# Recognizing a Helical Repeat Surface on CagY: A Minibinder Case Study

The target is a CD-EC repeat-containing segment of CagY from *Helicobacter pylori*, a protein of the bacterium's cag type IV secretion system. The effects on binding described here are computed from modeled structures, as are the structures themselves, and none has been tested at the bench.

Target sequence: KESVRVYLDCVSKAKTEAEKKECEKLLTPEARKLLEEAKESLKAYKDCLSQARNEEERRACEKLLTPEARKLLEQEVKKSVKAYLDCVSRARNEKEKKECEKLLTPEARKFLEK

The site is mostly helical. L85, V88, F111 and L112 offer nonpolar surface, and Y84 adds an aromatic ring. Around them lie basic residues, among them K78, K82, K110 and K114, and acidic ones, among them D9, E74 and E113. A binder therefore meets greasy patches with charge close by.

The binder is a minibinder of 65 residues.

Starting design: QNPFAGFKTVEQARPVLRMLERVLRARPGGYSEEMFDFIRELYPELKARMARLKKLEKAEKKKNN

Computed backbone of the complex, before any changes:
């Protein structure tokens, strides 16, 4: 459990693919299995969201998230937000600013809006 | 390194500042404190960039007067 947290924190600080690969050394076999289970949980959550027709159904999808999957989701949201803010700061007009919104995942957009 | 270095006017940055403030005020549910720490760390960097831009805008106005 802590090995997964240490790994995810390492990845969040990594600036290059090589640095992310170095983080994998922090994973015990047990932690790697928990990470794979978390990835499956997150995938199930995203699939559930793609089929949801309203907010109640989207909220129900949250039952599919394990604590580890929620951490993975948070890492994805942070990455999406960073990319968006960097894009907006470089945008020269409203068209380029609007294009930056493509960098926001649905979850990142929801985090920033509410 | 500074995600806000590209902003050239205070008005370009202001909507982003308002967005960061809104997230911290609303504290949308279901997120760990680490997510809000992430936003809190961005806030002073944006404020610093806006302060720099405000200085530059004042200097530009004096030259044009």
């Amino acid at each position: 459990k802590e090995s997964v947290r240490v790994y995810l924190d390492c990845v969040s600080k990594a600036k290059t693919e090589a640095e992310k690969k170095e983080c994998e050394k922090l994973l015990t076999p047990e932690a790697r299995k928990l990470l794979e289970e978390a990835k499956e949980s997150l995938k199930a959550y995203k699939d559930c969201l793609s089929q949801a027709r309203n907010e109640e159904e989207r909220r129900a999808c949250e039952k599919l998230l394990t604590p580890e999957a929620r951490k993975l989701l948070e890492q994805e949201v942070k990455k999406s937000v960073k990319a968006y803010l960097d894009c907006v700061s470089r945008a020269r007009n409203e068209k380029e600013k609007k294009e930056c919104e493509k960098l926001l995942t649905p979850e990142a957009r929801k985090f920033l809006e509410k | 390194q500074n995600p806000f270095a590209g902003f050239k006017t205070v008005e370009q940055a202001r909507p982003v500042l308002r967005m960061l403030e809104r997230v911290l005020r609303a504290r949308p549910g279901g997120y760990s404190e680490e997510m809000f720490d992430f936003i809190r760390e961005l806030y002073p960097e944006l404020k610093a960039r806006m302060a720099r831009l405000k200085k530059l805008e004042k200097a530009e106005k004096k030259k044009n007067n």

Its N-terminal loop places F4 against L85 and F7 against V88 and S89. On helix 1, M19 meets Y84 and L112, V23 meets F111 and L112, and R22 hydrogen-bonds to the backbone of L112. A second loop carries Y31, beside E74 and F111, and S32, which hydrogen-bonds to E74. Helix 2 adds M35, F36, F38 and I39, mostly around F111 and the K78–K82 stretch. Each mutant below is compared with the parent, meaning the best design so far.

## 1. M35E/L42M

Both substitutions fell on helix 2: M35E within the interface and L42M at its margin. The mutant is much less likely to bind, by the model, and the parent was kept. M35 had lain against E74, V77, K78 and F111, while L42 only grazed L85. Neither new side chain could be placed reliably, so the contacts cannot be compared. A plausible reason is that glutamate brought a negative charge to a spot that had held a nonpolar side chain, with acidic E74 nearby. The share due to L42M is unknown.

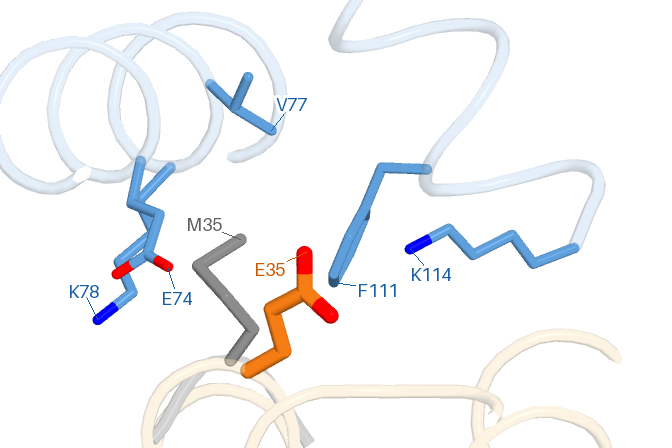
M35E, with the old side chain in gray, the new one in orange and target residues E74, V77, K78, F111 and K114 in blue. These views use one predicted model apiece and draw its polar contacts as dashes; some don't hold up in repeat predictions, and the text doesn't count them.

## 2. Y31E/F38H

Y31E changed the loop before helix 2, and F38H changed the helix itself. This mutant ranks far lower than the parent, which stayed in place. Y31 had touched E74 and F111, and F38 had covered V81 and the lysines K78 and K82. The model gave no dependable position for either replacement. Glutamate at 31 probably suited neither acidic E74 nor nonpolar F111, but the pair was tested together, and histidine may have cost as much.

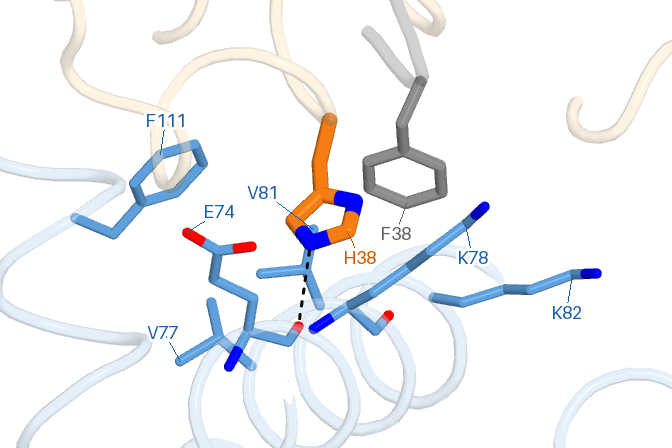
F38H, with target residues E74, V77, K78, V81, K82 and F111.

## 3. F4W/V23K

Here F4W enlarged an aromatic residue in the N-terminal loop, and V23K put a lysine on helix 1. The mutant is predicted to bind more weakly, so the parent carried on. W4 still rested on L85. K23 kept F111 and L112, reached K114 and hydrogen-bonded to the backbone of F111 and K114, while Q12 gained a hydrogen bond to the backbone of A91. Against these gains, M19 lost Y84 and F36 lost F111. One possible reason is that a positive charge beside K114 is unfavorable, though F4W cannot be cleared of blame.

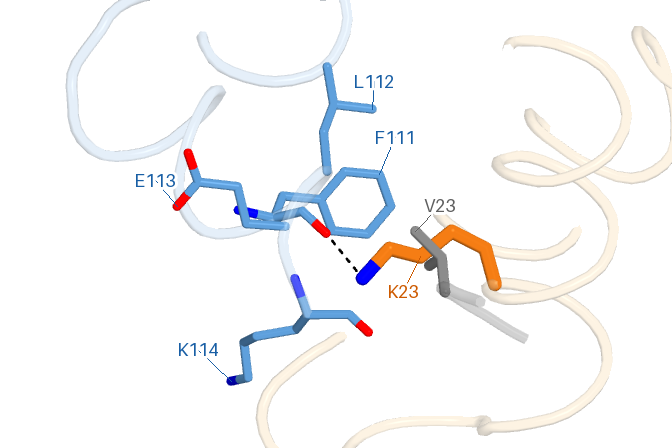
V23K, with target residues F111, L112, E113 and K114.

## 4. S32Y/F38L

S32Y placed a large aromatic residue in the second loop, and F38L trimmed a ring from helix 2. The mutant scores far below the parent, which was retained. S32 had bonded to E74 through both its backbone and its side chain; Y32 gave up both bonds and lay on F111 instead. L38 kept K82 but lost K78 and V81. Nearby, Y31 left F111 for a hydrogen bond to the target's Y45, and M35 lost E74. Leucine's smaller side chain probably covered less of the surface that phenylalanine had filled, but the cost cannot be divided between the two changes.

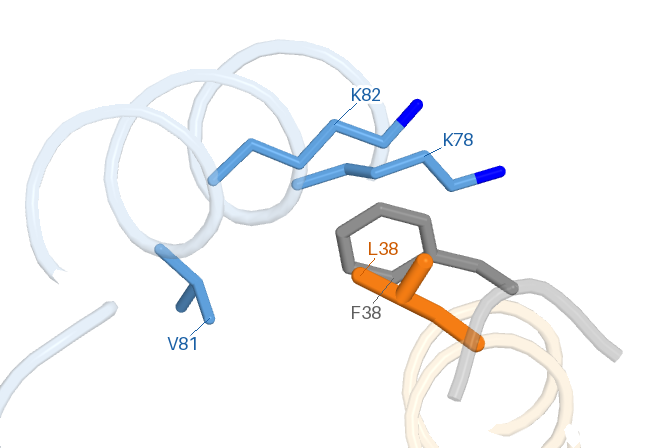
F38L, with target residues K78, V81 and K82.

## 5. V16L/R22E

Two helix 1 positions changed: V16L slightly enlarged a nonpolar residue, and R22E reversed a charge. The mutant is expected to be a much weaker binder, and the parent was unchanged. V16 had made only slight contact with L85 and V88, whereas R22 had hydrogen-bonded to the backbone of L112. Neither new residue settled into a trustworthy position. The charge reversal at 22 is the more drastic change and a likely contributor, although no mutant separates it from V16L.

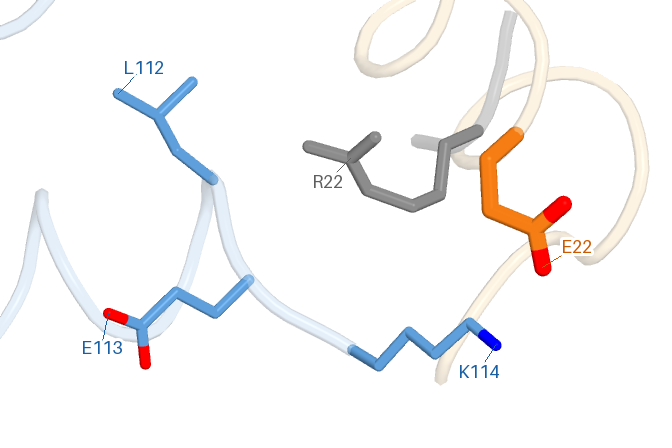
R22E, with target residues L112, E113 and K114.

## 6. I39Q

I39Q, a single substitution on helix 2, exchanged a nonpolar side chain for a polar one. The mutant is less likely to bind, by the model, and the parent held its place. Q39 still touched F111, as I39 had. Elsewhere P3 gained L85, and G6 and Q12 formed hydrogen bonds to S89, but M19 lost Y84 and F36 lost F111. Glutamine's polarity probably makes it a poorer partner for the phenylalanine ring, even with contact maintained.

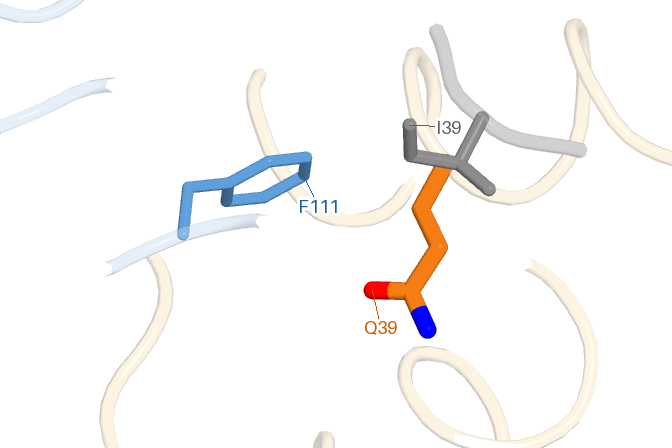
I39Q, with target residue F111.

## 7. E34Y

On helix 2, E34Y removed a negative charge lying close to the target's acidic D9 and E74. The mutant ranks level with the parent, which was therefore kept. Y34 packed against E74 and K78 and hydrogen-bonded to K78, while M19 lost its contact with Y84. Relief from like charges might have been expected to help, yet the prediction did not move; perhaps the loss at M19 offset it.

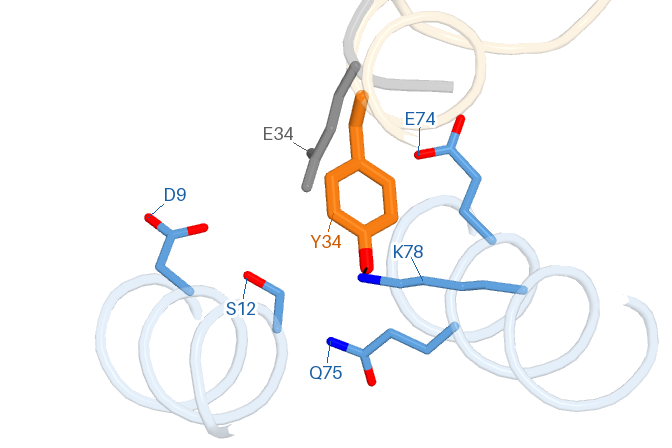
E34Y, with target residues D9, S12, E74, Q75 and K78.

## 8. P15W/M35Y

P15W put a bulky ring at the edge of the interface on helix 1, and M35Y put another at the center of helix 2's contact surface. By the model, this mutant is much less likely to bind, and the parent was not replaced. P15 had only brushed K97; M35 had lain against E74, V77, K78 and F111. No firm placement emerged for either ring. Tyrosine is bulkier and more rigid than methionine and may not fit the same space, but tryptophan at 15 could also be responsible.

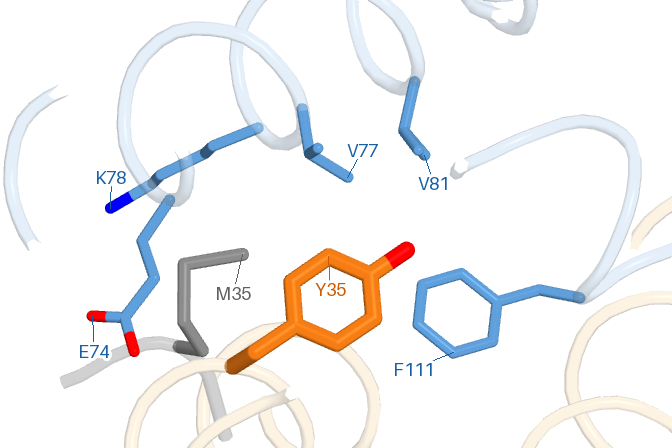
M35Y, with target residues E74, V77, K78, V81 and F111.

## 9. Y31I

Y31I replaced the loop tyrosine with a branched nonpolar residue. No real change in binding is predicted, and the parent remained. I31 kept F111 but lost E74. P3 gained L85, Q12 a hydrogen bond to the backbone of A91, and E34 a contact with K78; in exchange, M19 lost Y84, F36 lost F111 and the backbone of S32 lost its bond to E74. Isoleucine is nonpolar enough to stay on F111, which may be why the loss of the ring was tolerated.

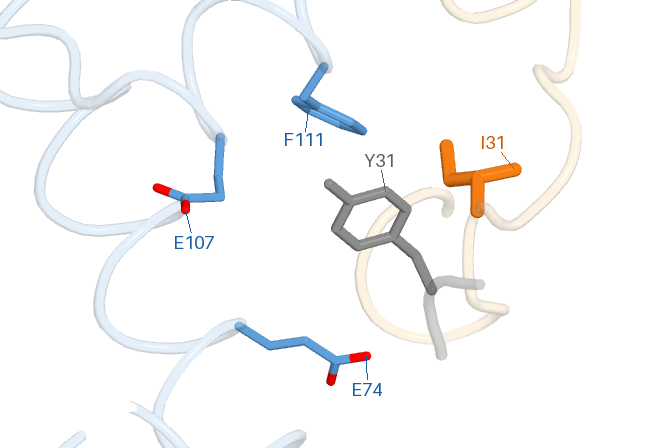
Y31I, with target residues E74, E107 and F111.

## 10. G6S

G6S gave the N-terminal loop a small polar side chain. The mutant scores about the same as the parent, which was carried forward. G6 had barely met S89, whereas S6 lay against both S89 and R90. The added contact is small and at the rim, which probably explains why it counted for little.

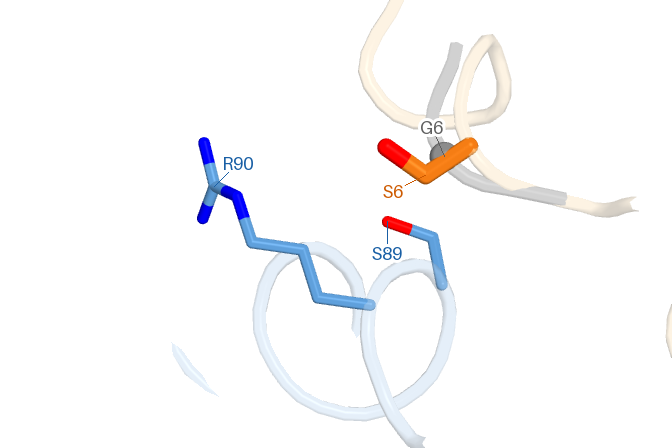
G6S, with target residues S89 and R90.

## 11. S32N/M35N

Asparagine went in twice, as S32N in the second loop and M35N on helix 2. The mutant is expected to be a weaker binder, and the parent stayed. S32's hydrogen bonds to E74 disappeared, leaving N32 without a steady partner. N35 only skimmed E74 and F111, where M35 had also covered V77 and K78. Y31 lost F111 as well, and M19 lost Y84. At 35, a shorter, polar side chain probably covers nonpolar surface poorly, but the two substitutions were not tested apart.

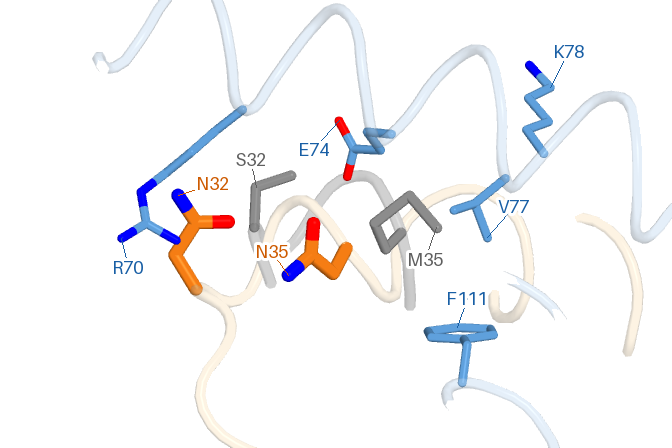
S32N and M35N, with target residues R70, E74, V77, K78 and F111.

## 12. V23L/I39K

V23L lengthened a nonpolar side chain on helix 1, and I39K introduced a positive charge on helix 2. This mutant ranks below the parent, so neither change was adopted. L23 held L112 but lost F111; K39 still touched F111. P3 and G6 gained contacts around L85, D86 and S89, while M19 lost Y84 and F36 lost F111. Lysine's charge is a likely handicap beside a phenylalanine, though V23L may share the cost.

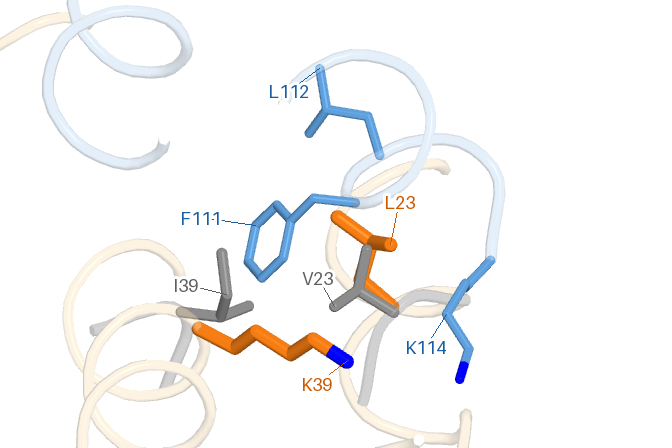
V23L and I39K, with target residues F111, L112 and K114.

## 13. A26S/A48R

A26S made a small polar change near the end of helix 1, and A48R added a positive charge on helix 2, away from the target. The mutant is predicted to bind more tightly, and it became the new parent with both substitutions. The contacts do not explain why. A26 had only grazed K114, S26 had no steady partner, and residue 48 touched nothing before or after. P28 even lost its contact with K114. Which substitution matters remains open.

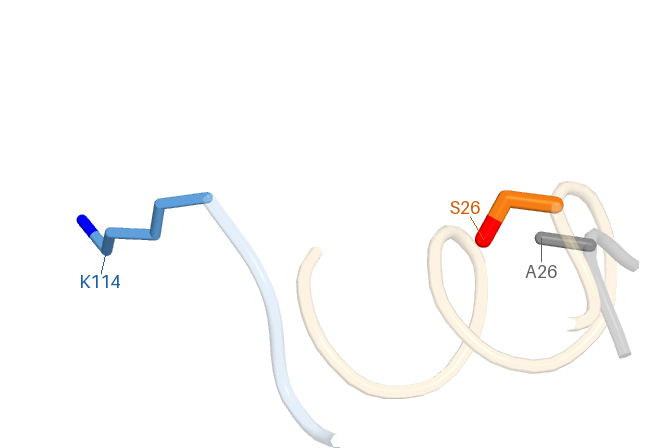
A26S, with target residue K114.

## 14. S32T/F36L

Made on the new parent, S32T added a methyl group in the second loop, and F36L replaced a ring on helix 2. The mutant is less likely to bind, by the model, and was set aside. T32 kept a side-chain hydrogen bond to E74 and packed against it, but the backbone bond was gone. L36 had no steady partner, whereas F36 had touched F111. Y31 gained a hydrogen bond to the backbone of F111, and G30 lost its bond to R70. The missing contact between aromatic rings is a plausible cause, with S32T not ruled out.

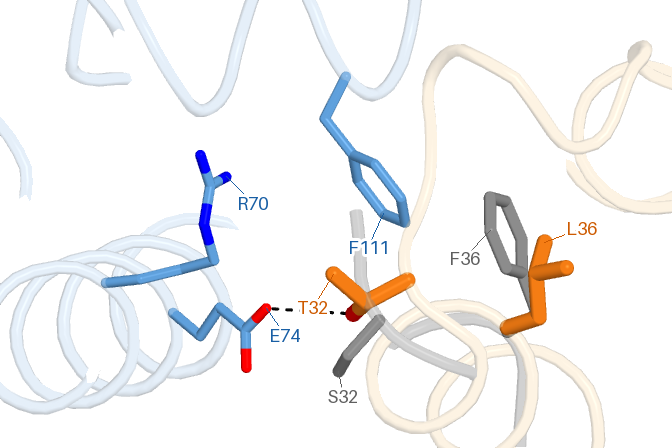
S32T and F36L, with target residues R70, E74 and F111.

## 15. P28K

P28K put a long, charged side chain in the second loop. The prediction is essentially unchanged, and the parent went forward as it was. P28 had made only light contact with F111. K28 hydrogen-bonded to the backbone of K110 and E113 and lay against K114. Those new bonds may be offset by crowding positive charge near K110 and K114.

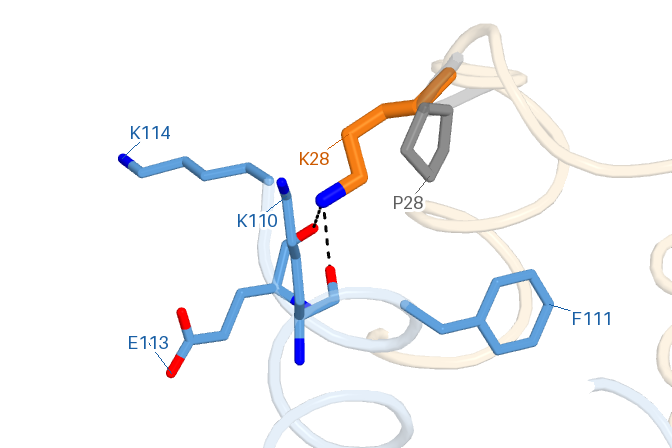
P28K, with target residues K110, F111, E113 and K114.

## 16. Y31L

Y31L tried another nonpolar residue without a ring in the second loop. The mutant is predicted to bind more weakly than the parent, which was kept. L31 held F111 and added K114, and E34 gained K78. The losses were F36's contact with F111 and the backbone hydrogen bonds from G30 to R70 and from S32 to E74. Leucine's own contacts look adequate, so the cost may lie in those neighboring losses.

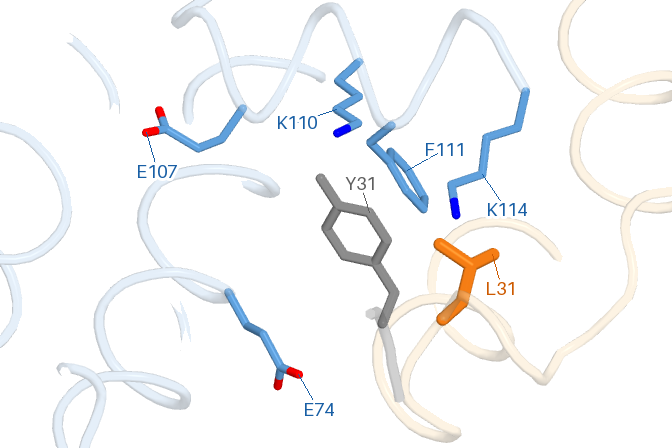
Y31L, with target residues E74, E107, K110, F111 and K114.

## 17. M19R

On helix 1, M19R exchanged a flexible nonpolar side chain for a charged one. The mutant ranks lower than the parent, which was retained. R19 still packed against L112 and met Y84 through a hydrogen bond, where M19 had packed against both. A hydrogen bond was apparently no full substitute for nonpolar contact, perhaps because arginine's charge is poorly suited to this greasy spot.

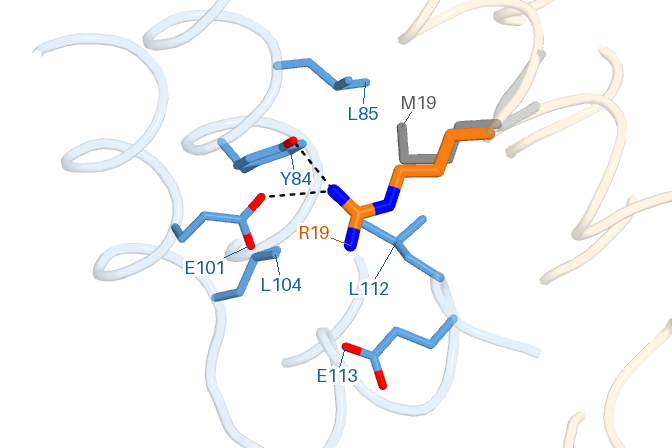
M19R, with target residues Y84, L85, E101, L104, L112 and E113.

## 18. Y31F

Y31F removed only the hydroxyl group from the loop tyrosine and kept the ring. The mutant is more likely to bind, by the model, and it became the new parent, carrying Y31F alongside A26S and A48R. F31 stayed on F111 and added K110, and P28 gained E113, although G30 lost its backbone bond to R70. A fully nonpolar ring probably suits F111 better than one bearing a polar group.

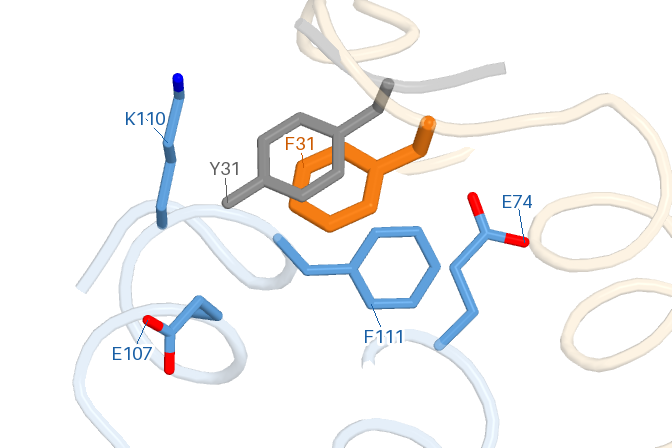
Y31F, with target residues E74, E107, K110 and F111.

## 19. N2S/T9S

N2S and T9S made small polar exchanges in the N-terminal loop. The mutant scores on a par with the parent, which was left as it stood. Neither original residue had a steady partner; S2 only brushed D86, and S9 touched nothing. Q12 gained a hydrogen bond to the backbone of S89. Changes so far from the main contacts would be expected to matter little.

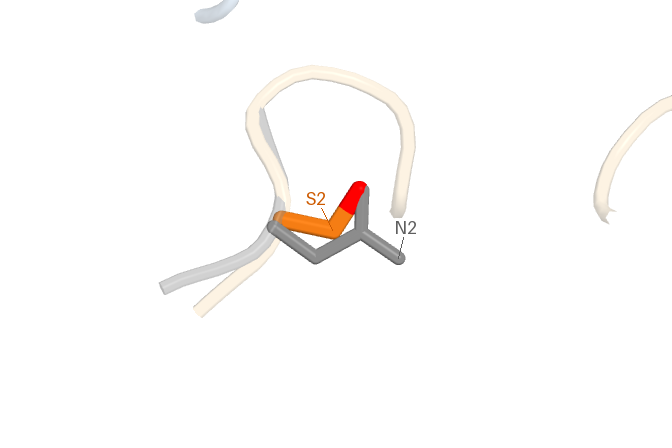
N2S, with no target residue close enough to be drawn.

## The final design

The best design was the parent carrying A26S, A48R and Y31F, and it ranks far above the starting design.

Final design: QNPFAGFKTVEQARPVLRMLERVLRSRPGGFSEEMFDFIRELYPELKRRMARLKKLEKAEKKKNN

In its modeled complex, F31 lies on K110 and F111, S26 hydrogen-bonds to E113, and R22 pairs with E113 while still hydrogen-bonding to the backbone of L112. E34 forms salt bridges with K71 and K78, despite the like charges of D9 and E74 nearby.

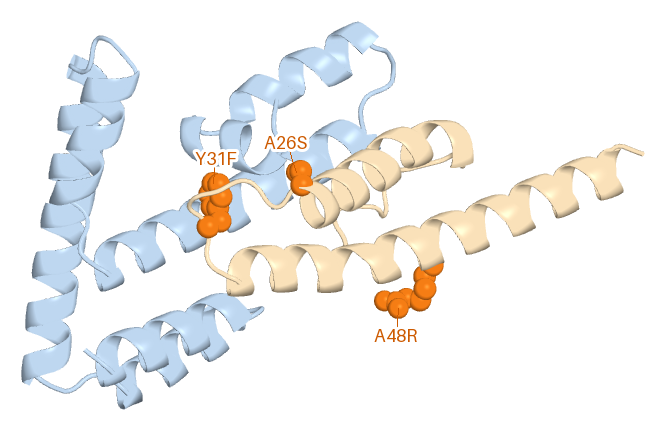
The whole final complex, with the target in pale blue, the binder in pale orange and the side chains that differ from the start as orange spheres.

## What this target wants from a binder

The predictions favor a nonpolar surface built around F111. Position 31 does best with phenylalanine; isoleucine made no difference and leucine was worse, so nonpolar character alone is not enough. Position 39 favors isoleucine: glutamine alone lowered the prediction, and lysine did so alongside V23L. Position 19 favors methionine over arginine, next to Y84 and L112.

Other preferences are less certain because the edits came in pairs. Every mutant that replaced M35 fared worse, whether with glutamate, tyrosine or asparagine, which favors keeping a flexible nonpolar side chain there. Phenylalanine looks preferable at 38, facing V81 and the lysines, and at 36, facing F111. Valine is the safer choice at 23, and arginine at 22. Serine at 32 was never improved upon; its hydrogen bonds to E74 are worth preserving.

Some positions are forgiving. G6S, E34Y and P28K each left the prediction about where it was, as did N2S with T9S. A26S and A48R are worth keeping together, since their separate effects are unknown.

What to avoid is mainly charge or polarity in place of the nonpolar side chains that meet F111, L112 and V77. New contacts are also no guarantee: V23K and P28K both gained hydrogen bonds without a better prediction. A substitution is best judged by what its neighbors keep as well as by what it touches itself.